A minibinder against a ketosteroid isomerase-like protein

The starting design was a helical minibinder of 90 residues that lay with its second and fourth helices against a ketosteroid isomerase-like protein. All structures and binding changes described here were computed predictions, not observations.

Target sequence: MATATMQTDVSKDQAEVLAVIDQLRKTNHDKDAAGFAALFAADAADYNLAPPLSHLGIDRREKQAWFDSWDGPVEVEAHDFEVTVSGDVAFCHGFMHMKATAKAGARLVSFWMRSTLHLKREAGQWRITHSHTSVPFYMDGSLRPAFDLQP

Starting design: GLSRAERRAELKAAVREALAIEDRDEQTEAVLAVLTEISPFFDPENPDDVEFLREVQAILMGYIRENGLYGTALYYSIYFFFLFMFSEAR

Computed backbone of the complex, before any changes:
């Protein structure tokens, strides 16, 4: 039992990081661009699915425009996240399941993404400093994104 | 009714008409309406429909690029529409 206090503290820190991940779900569901952006450091390195290759920070207006392209809530659920915390630094990876109806074409969209997050805690608050999301593509000459894969 | 080729031509013309709208919100709604008409028409097993969809994408993405419209609702609607439509084509 010599490590029980340290394990309890790590478990609480992991739960705090998972709570930030749950706020990603909630802000997507509510289409709350300001709330979504607030989960990130102002200069977070964001590697998303769409061009450009990278962003520095979350642009609230662009995020709102993205939300406005969907009909109804945007469901993005985290699955199988593994969280490592060391002091005020954390990193994690897992899968995100996105499900939403695109306004363009009135099309139900459902697919799985790989996600990696880096976080830092400053003044008691965890913020995302890096987000990397990807979907593989098929290496069979088609180069199609592999939206049909599941964990 | 229209032949499949005639329908493709009609839909391309509708895309160009929608892009001619000057008010950005009205333009976005008009483009969305045309994409909604394309979606149930599109057969991913029909190579002529796939080529048609590539032609529509070129028109729309060319417009986005020429007018600096990245990060707008129009851009994201177009981006995701084609991303998912082409993911079903073989």

The binder's fourth helix supplied most of the interface. Its Tyr76 and Phe80 sat by the target's Trp66, its Leu83 and Phe84 met the target's Phe147, and its Glu88 formed a salt bridge with the target's Arg107. From the second helix, Leu32, Leu35 and Ser39 lined the target loop running from Lys103 to Gly105. Each new design was compared with the baseline, the best design up to that point.

As far as binding the target went, Y79I was predicted to be detrimental. The binder's Tyr79 had rested against the target's Ala50, and with isoleucine the complex could not be modelled reliably. A shorter, branched side chain probably could not reach this loop as the ring had.

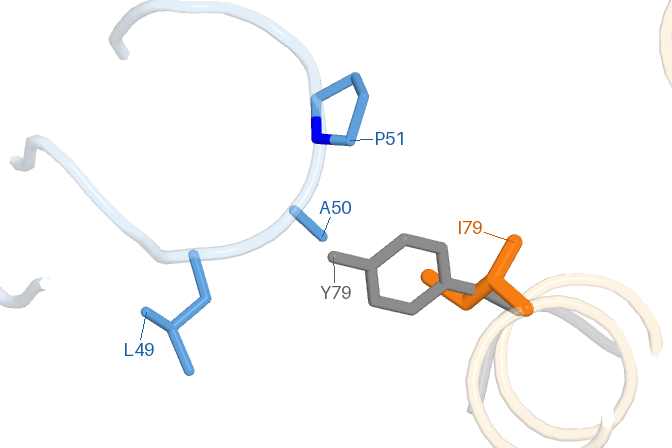
Y79I near the target's Leu49, Ala50 and Pro51, with the old side chain in gray, the new one in orange and target residues in blue. Throughout, dashed lines are the polar contacts of just the one model drawn; some don't hold up in repeat predictions, and the text doesn't count them.

The computed interaction between the target and the L32M design suffered badly. The binder's Leu32 had lain against the target's Lys103 and Ala104. Methionine is also hydrophobic, though longer and more flexible, but no dependable structure emerged to explain so large a loss.

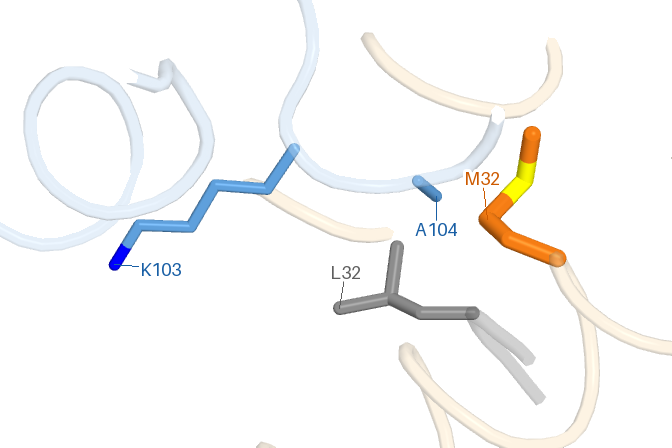
L32M beside the target's Lys103 and Ala104.

The next design carried Y75R+S77F, and the prediction was sharply reduced binding. The binder's Tyr75 had only grazed the target's Pro51, and its Ser77 the target's Ser69 and Ala104. The new design's placement was uncertain, and the effects of added charge and added bulk could not be separated.

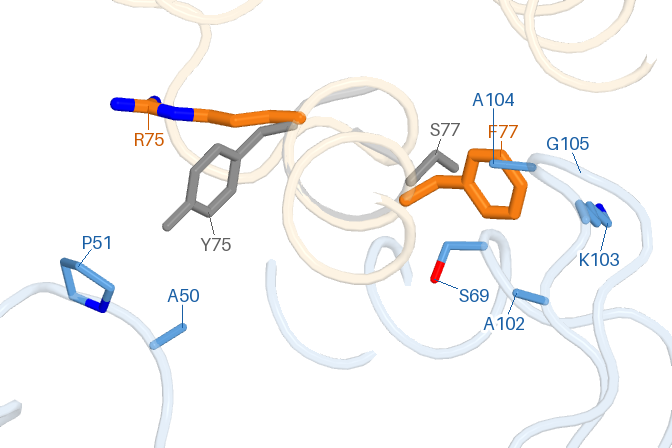
Y75R+S77F laid onto the earlier design's pose, near the target's Pro51, Ser69 and Ala104.

For predicted binding, F80Y was beneficial. The binder's ring stayed against the target's Trp66 and Trp70 and added a hydrogen bond to Trp66. The hydroxyl apparently supplied a polar contact at no cost to aromatic packing, outweighing the contacts that the binder's Ser39 and Met85 lost with the target's Arg107. This design became the baseline.

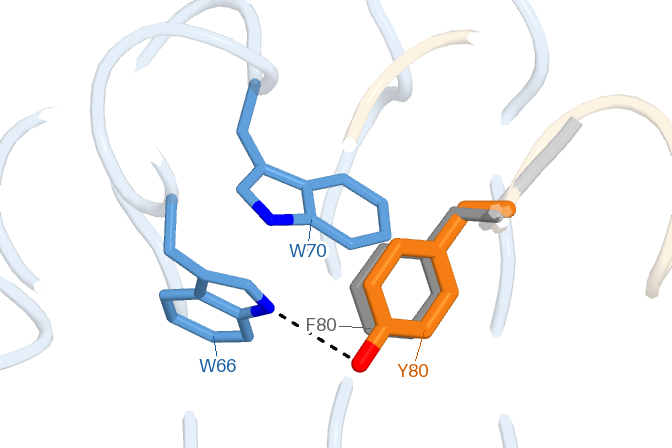
F80Y beside the target's Trp66 and Trp70.

The modelled interaction suffered with F84W. The binder's Phe84 had occupied a hydrophobic patch formed by the target's Val109, Phe111 and Phe147. Tryptophan kept those neighbours and also reached the target's Arg107, so lost contacts were not the explanation. The larger ring may simply have fitted less comfortably.

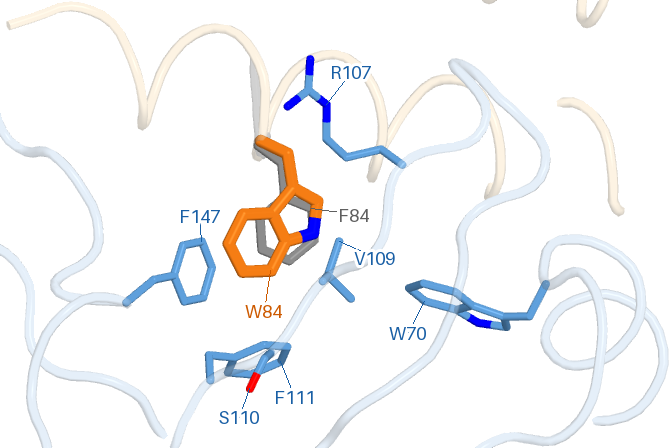
F84W among the target's Arg107, Val109, Phe111 and Phe147.

For S77N, the prediction was reduced binding. The binder's Ser77 had been at the edge of contact with the target's Ser69 and Ala104, whereas asparagine pressed against Ser69. Partly burying an amide without a new hydrogen bond may have cost more than the closer contact returned.

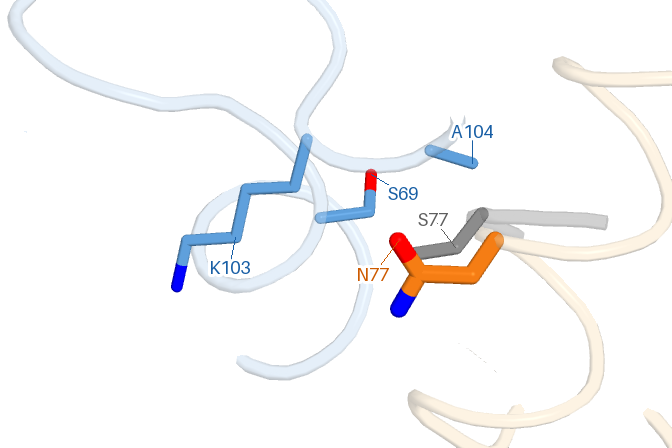
S77N near the target's Ser69, Lys103 and Ala104.

In terms of expected binding, Y76V was highly detrimental. The binder's Tyr76 had covered Ala65 and Trp66 on a target helix, and the valine design found no well-defined position. Valine presumably offered too little surface to stand in for the ring.

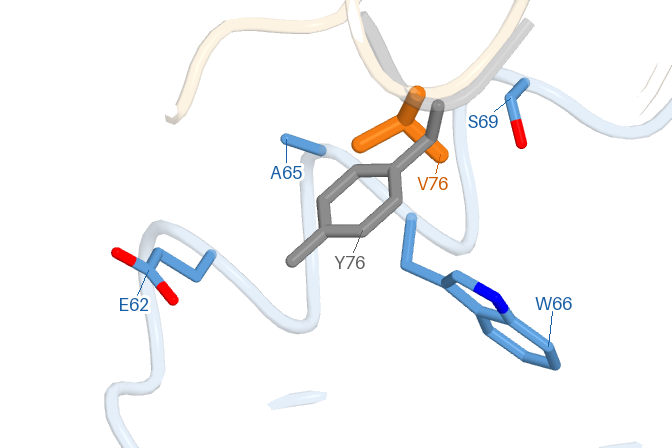
Y76V laid onto the earlier design's pose, with the target's Glu62, Ala65, Trp66 and Ser69.

The predicted interaction between the target and the S87G design suffered greatly. The binder's Ser87 had touched the target's Phe147, while glycine only skimmed the target's Arg144. A new hydrogen bond from the backbone of the binder's Ala89 to that arginine did not compensate. Lacking a side chain, glycine probably both gave up packing and loosened the end of the helix.

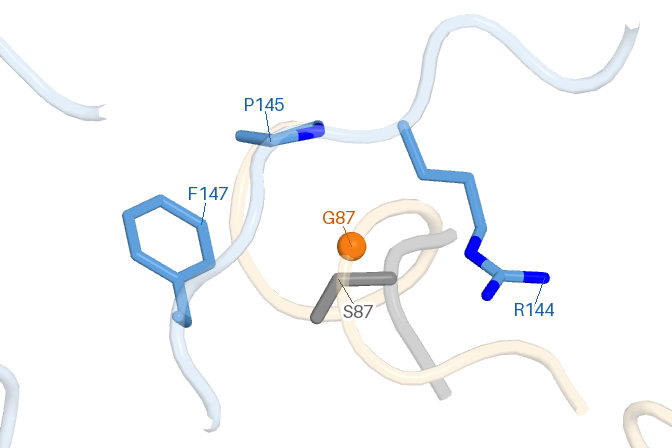
S87G near the target's Arg144, Pro145 and Phe147.

G71R+L83Y came next, with a prediction of much weaker binding. The binder's Gly71, in a loop, had lightly brushed the target's Glu62 and Ala65, and its Leu83 had leaned on the target's Phe147. Both replacements added bulk, but the resulting complex was too uncertain to interpret, and neither could be singled out.

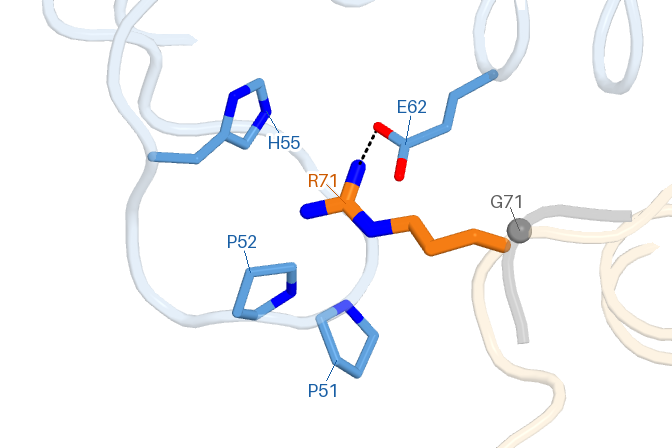
G71R near the target's Pro51, Pro52, His55 and Glu62.

As far as computed binding went, L83P was detrimental. Proline retained the leucine's contact with the target's Phe147. Elsewhere the binder's Met85 regained contact with the target's Arg107, while its Thr36 lost a hydrogen bond to the backbone of the target's Gly105. Proline cannot donate a helical hydrogen bond, so a distorted fourth helix was a plausible cause.

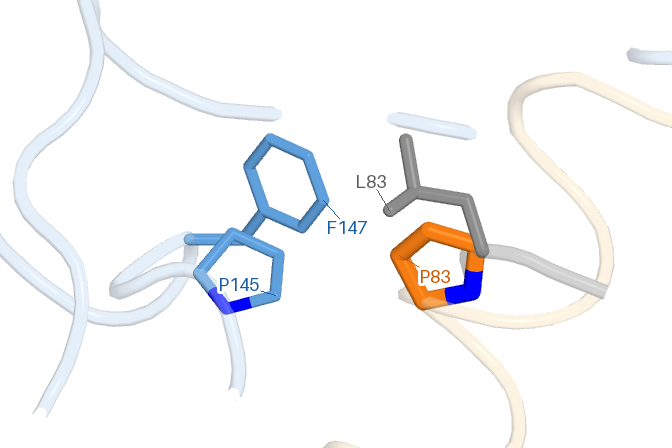
L83P beside the target's Pro145 and Phe147.

The modelled interaction benefited greatly from L32N. Like leucine, asparagine lay against the target's Lys103 and Ala104, but the binder's Thr36 now formed a hydrogen bond to the backbone of Lys103, and its Phe84 reached the target's Arg107. A compact polar residue may have suited this loop better than either leucine or methionine, letting the second helix settle against its backbone. The replacement joined F80Y in the baseline.

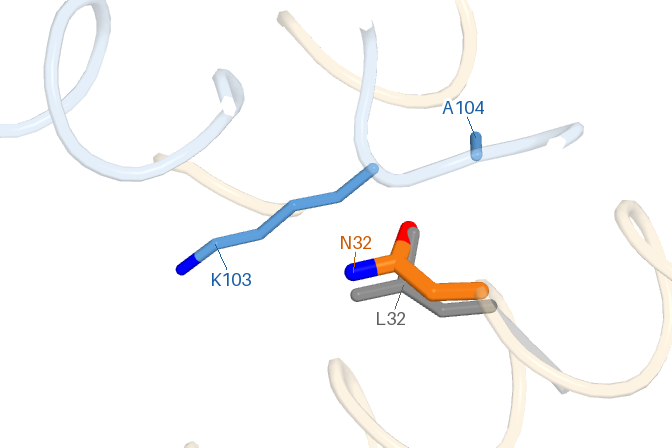
L32N beside the target's Lys103 and Ala104.

With N32M+A73M, the prediction was weaker binding. The binder's Met32 stayed by the target's Lys103 and Ala104, and its residue 73 exchanged the target's Ala65 for Asp68, Ser69 and Lys103. The binder's Tyr75 and Tyr79 even gained hydrogen bonds to the target backbone at Pro51 and Leu49, respectively. These contacts did not explain the decline. The earlier L32M result cast suspicion on Met32, although A73M was never tested alone.

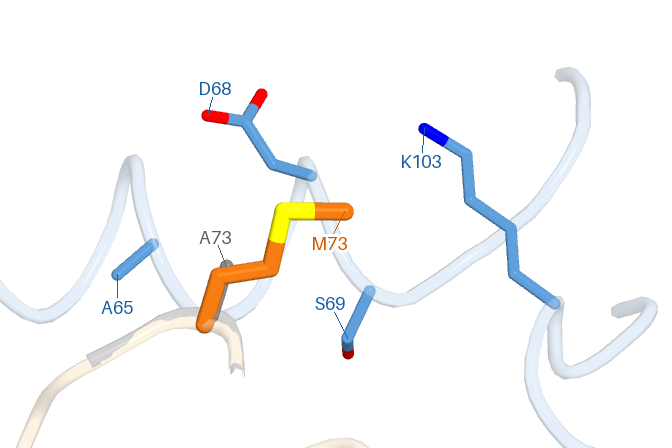
A73M near the target's Ala65, Asp68, Ser69 and Lys103.

For binding to the target, E88K was computed to be detrimental. The binder's Glu88 had paired with the target's Arg107, and lysine put a positive charge beside that same arginine, which also lost contact with the binder's Phe84. Turning attraction into repulsion was the likely cause.

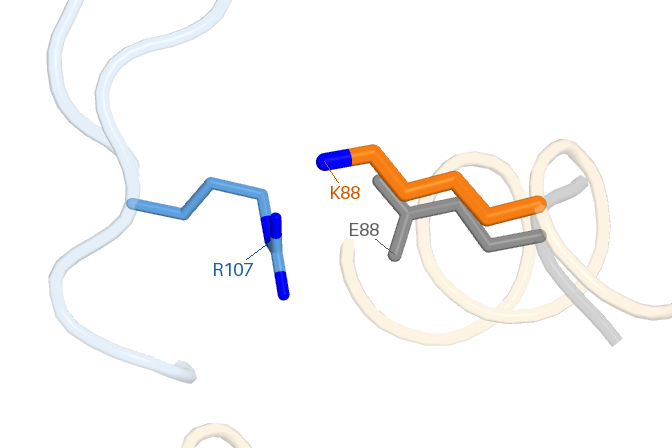
E88K beside the target's Arg107.

The expected interaction between the target and the Y79I+F86D design suffered. The binder's Tyr79 had spanned the target's Ala50 and Pro51, whereas isoleucine scarcely reached Ala50. Its Phe86 had lacked a consistent partner, and aspartate made only glancing contact with the target's Arg144. The target's Arg107 gained a hydrogen bond with the binder's Ser39 but parted from its Phe84. The outcome agreed with that of Y79I alone, leaving the effect of F86D unresolved.

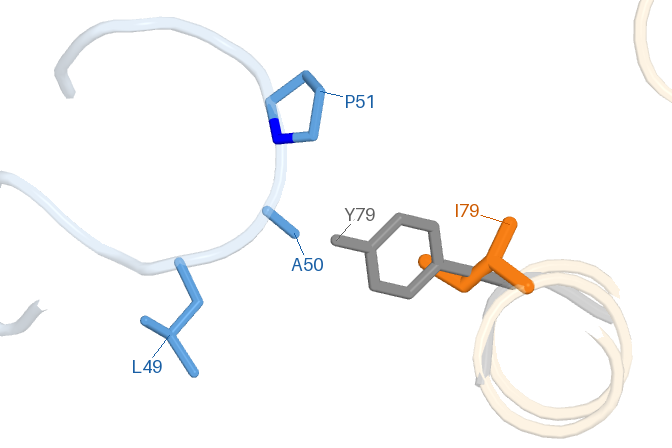
Y79I near the target's Leu49, Ala50 and Pro51.

For S39L, the prediction was essentially unchanged binding. Leucine made fuller contact with the target's Gly105 and Arg107 than the binder's Ser39 had in the baseline, which suggested that extra packing here was worth little. The serine was kept.

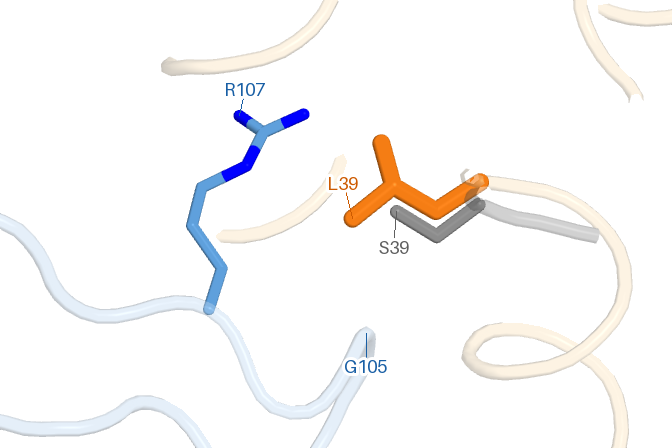
S39L beside the target's Gly105 and Arg107.

As far as predicted binding went, A73E+S87A was beneficial. Where the binder's Ala73 had touched the target's Ala65, glutamate lay along the target's Asp68 and Ser69 and formed a salt bridge with its Lys103, despite the nearby negative charge of Asp68. The binder's Ala87 kept the serine's backbone hydrogen bond to the target's Arg144 and its contact with Phe147, and also met the target's Pro145. The binder's Tyr79 gained a hydrogen bond to the backbone of the target's Leu49. The salt bridge, alanine's packing or its preference for helices could each have helped, and both replacements were carried forward.

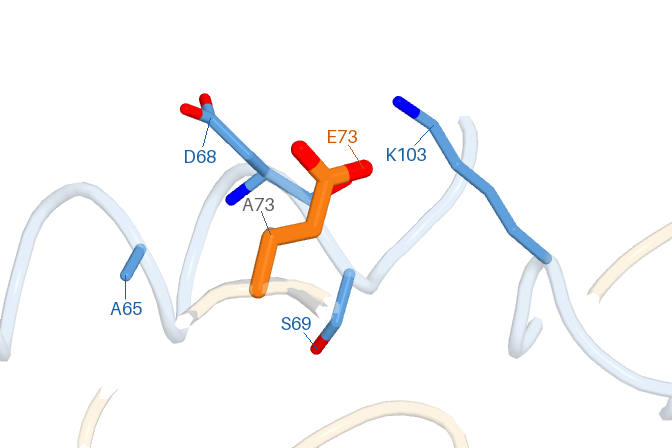
A73E near the target's Ala65, Asp68, Ser69 and Lys103.

The best design overall was therefore L32N+A73E+F80Y+S87A. Its interface was modelled with confidence, and its predicted binding was far better than that of the start.

Final design: GLSRAERRAELKAAVREALAIEDRDEQTEAVNAVLTEISPFFDPENPDDVEFLREVQAILMGYIRENGLYGTELYYSIYYFFLFMFAEAR

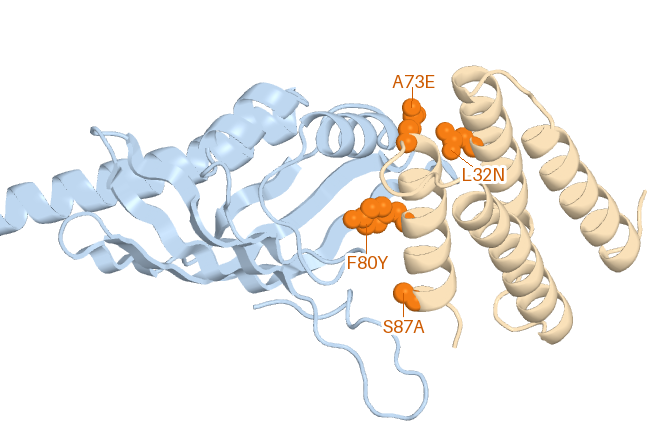
The whole final complex, with the target in pale blue, the binder in pale orange and side chains that differ from the start as orange spheres.

Against this target, the predictions favored an aromatic face on the binder's fourth helix: Tyr76 over the target's Ala65 and Trp66, Tyr79 along the target loop from Leu49 to Pro51, Tyr80 hydrogen bonded to the target's Trp66, and Phe84 on the hydrophobic patch, with Leu83 beside it. Around that face they favored Glu88 opposite the target's Arg107 and a compact polar asparagine at binder position 32, with the binder's Thr36 bonding to the adjacent target backbone. Glutamate at binder position 73 and alanine at 87 were favored as a pair, while position 39 accepted serine or leucine. In the binder, the predictions disfavored smaller branched residues at 76 and 79, tryptophan at 84, methionine at 32, asparagine at 77, a positive charge at 88, and the helix-weakening residues proline at 83 and glycine at 87.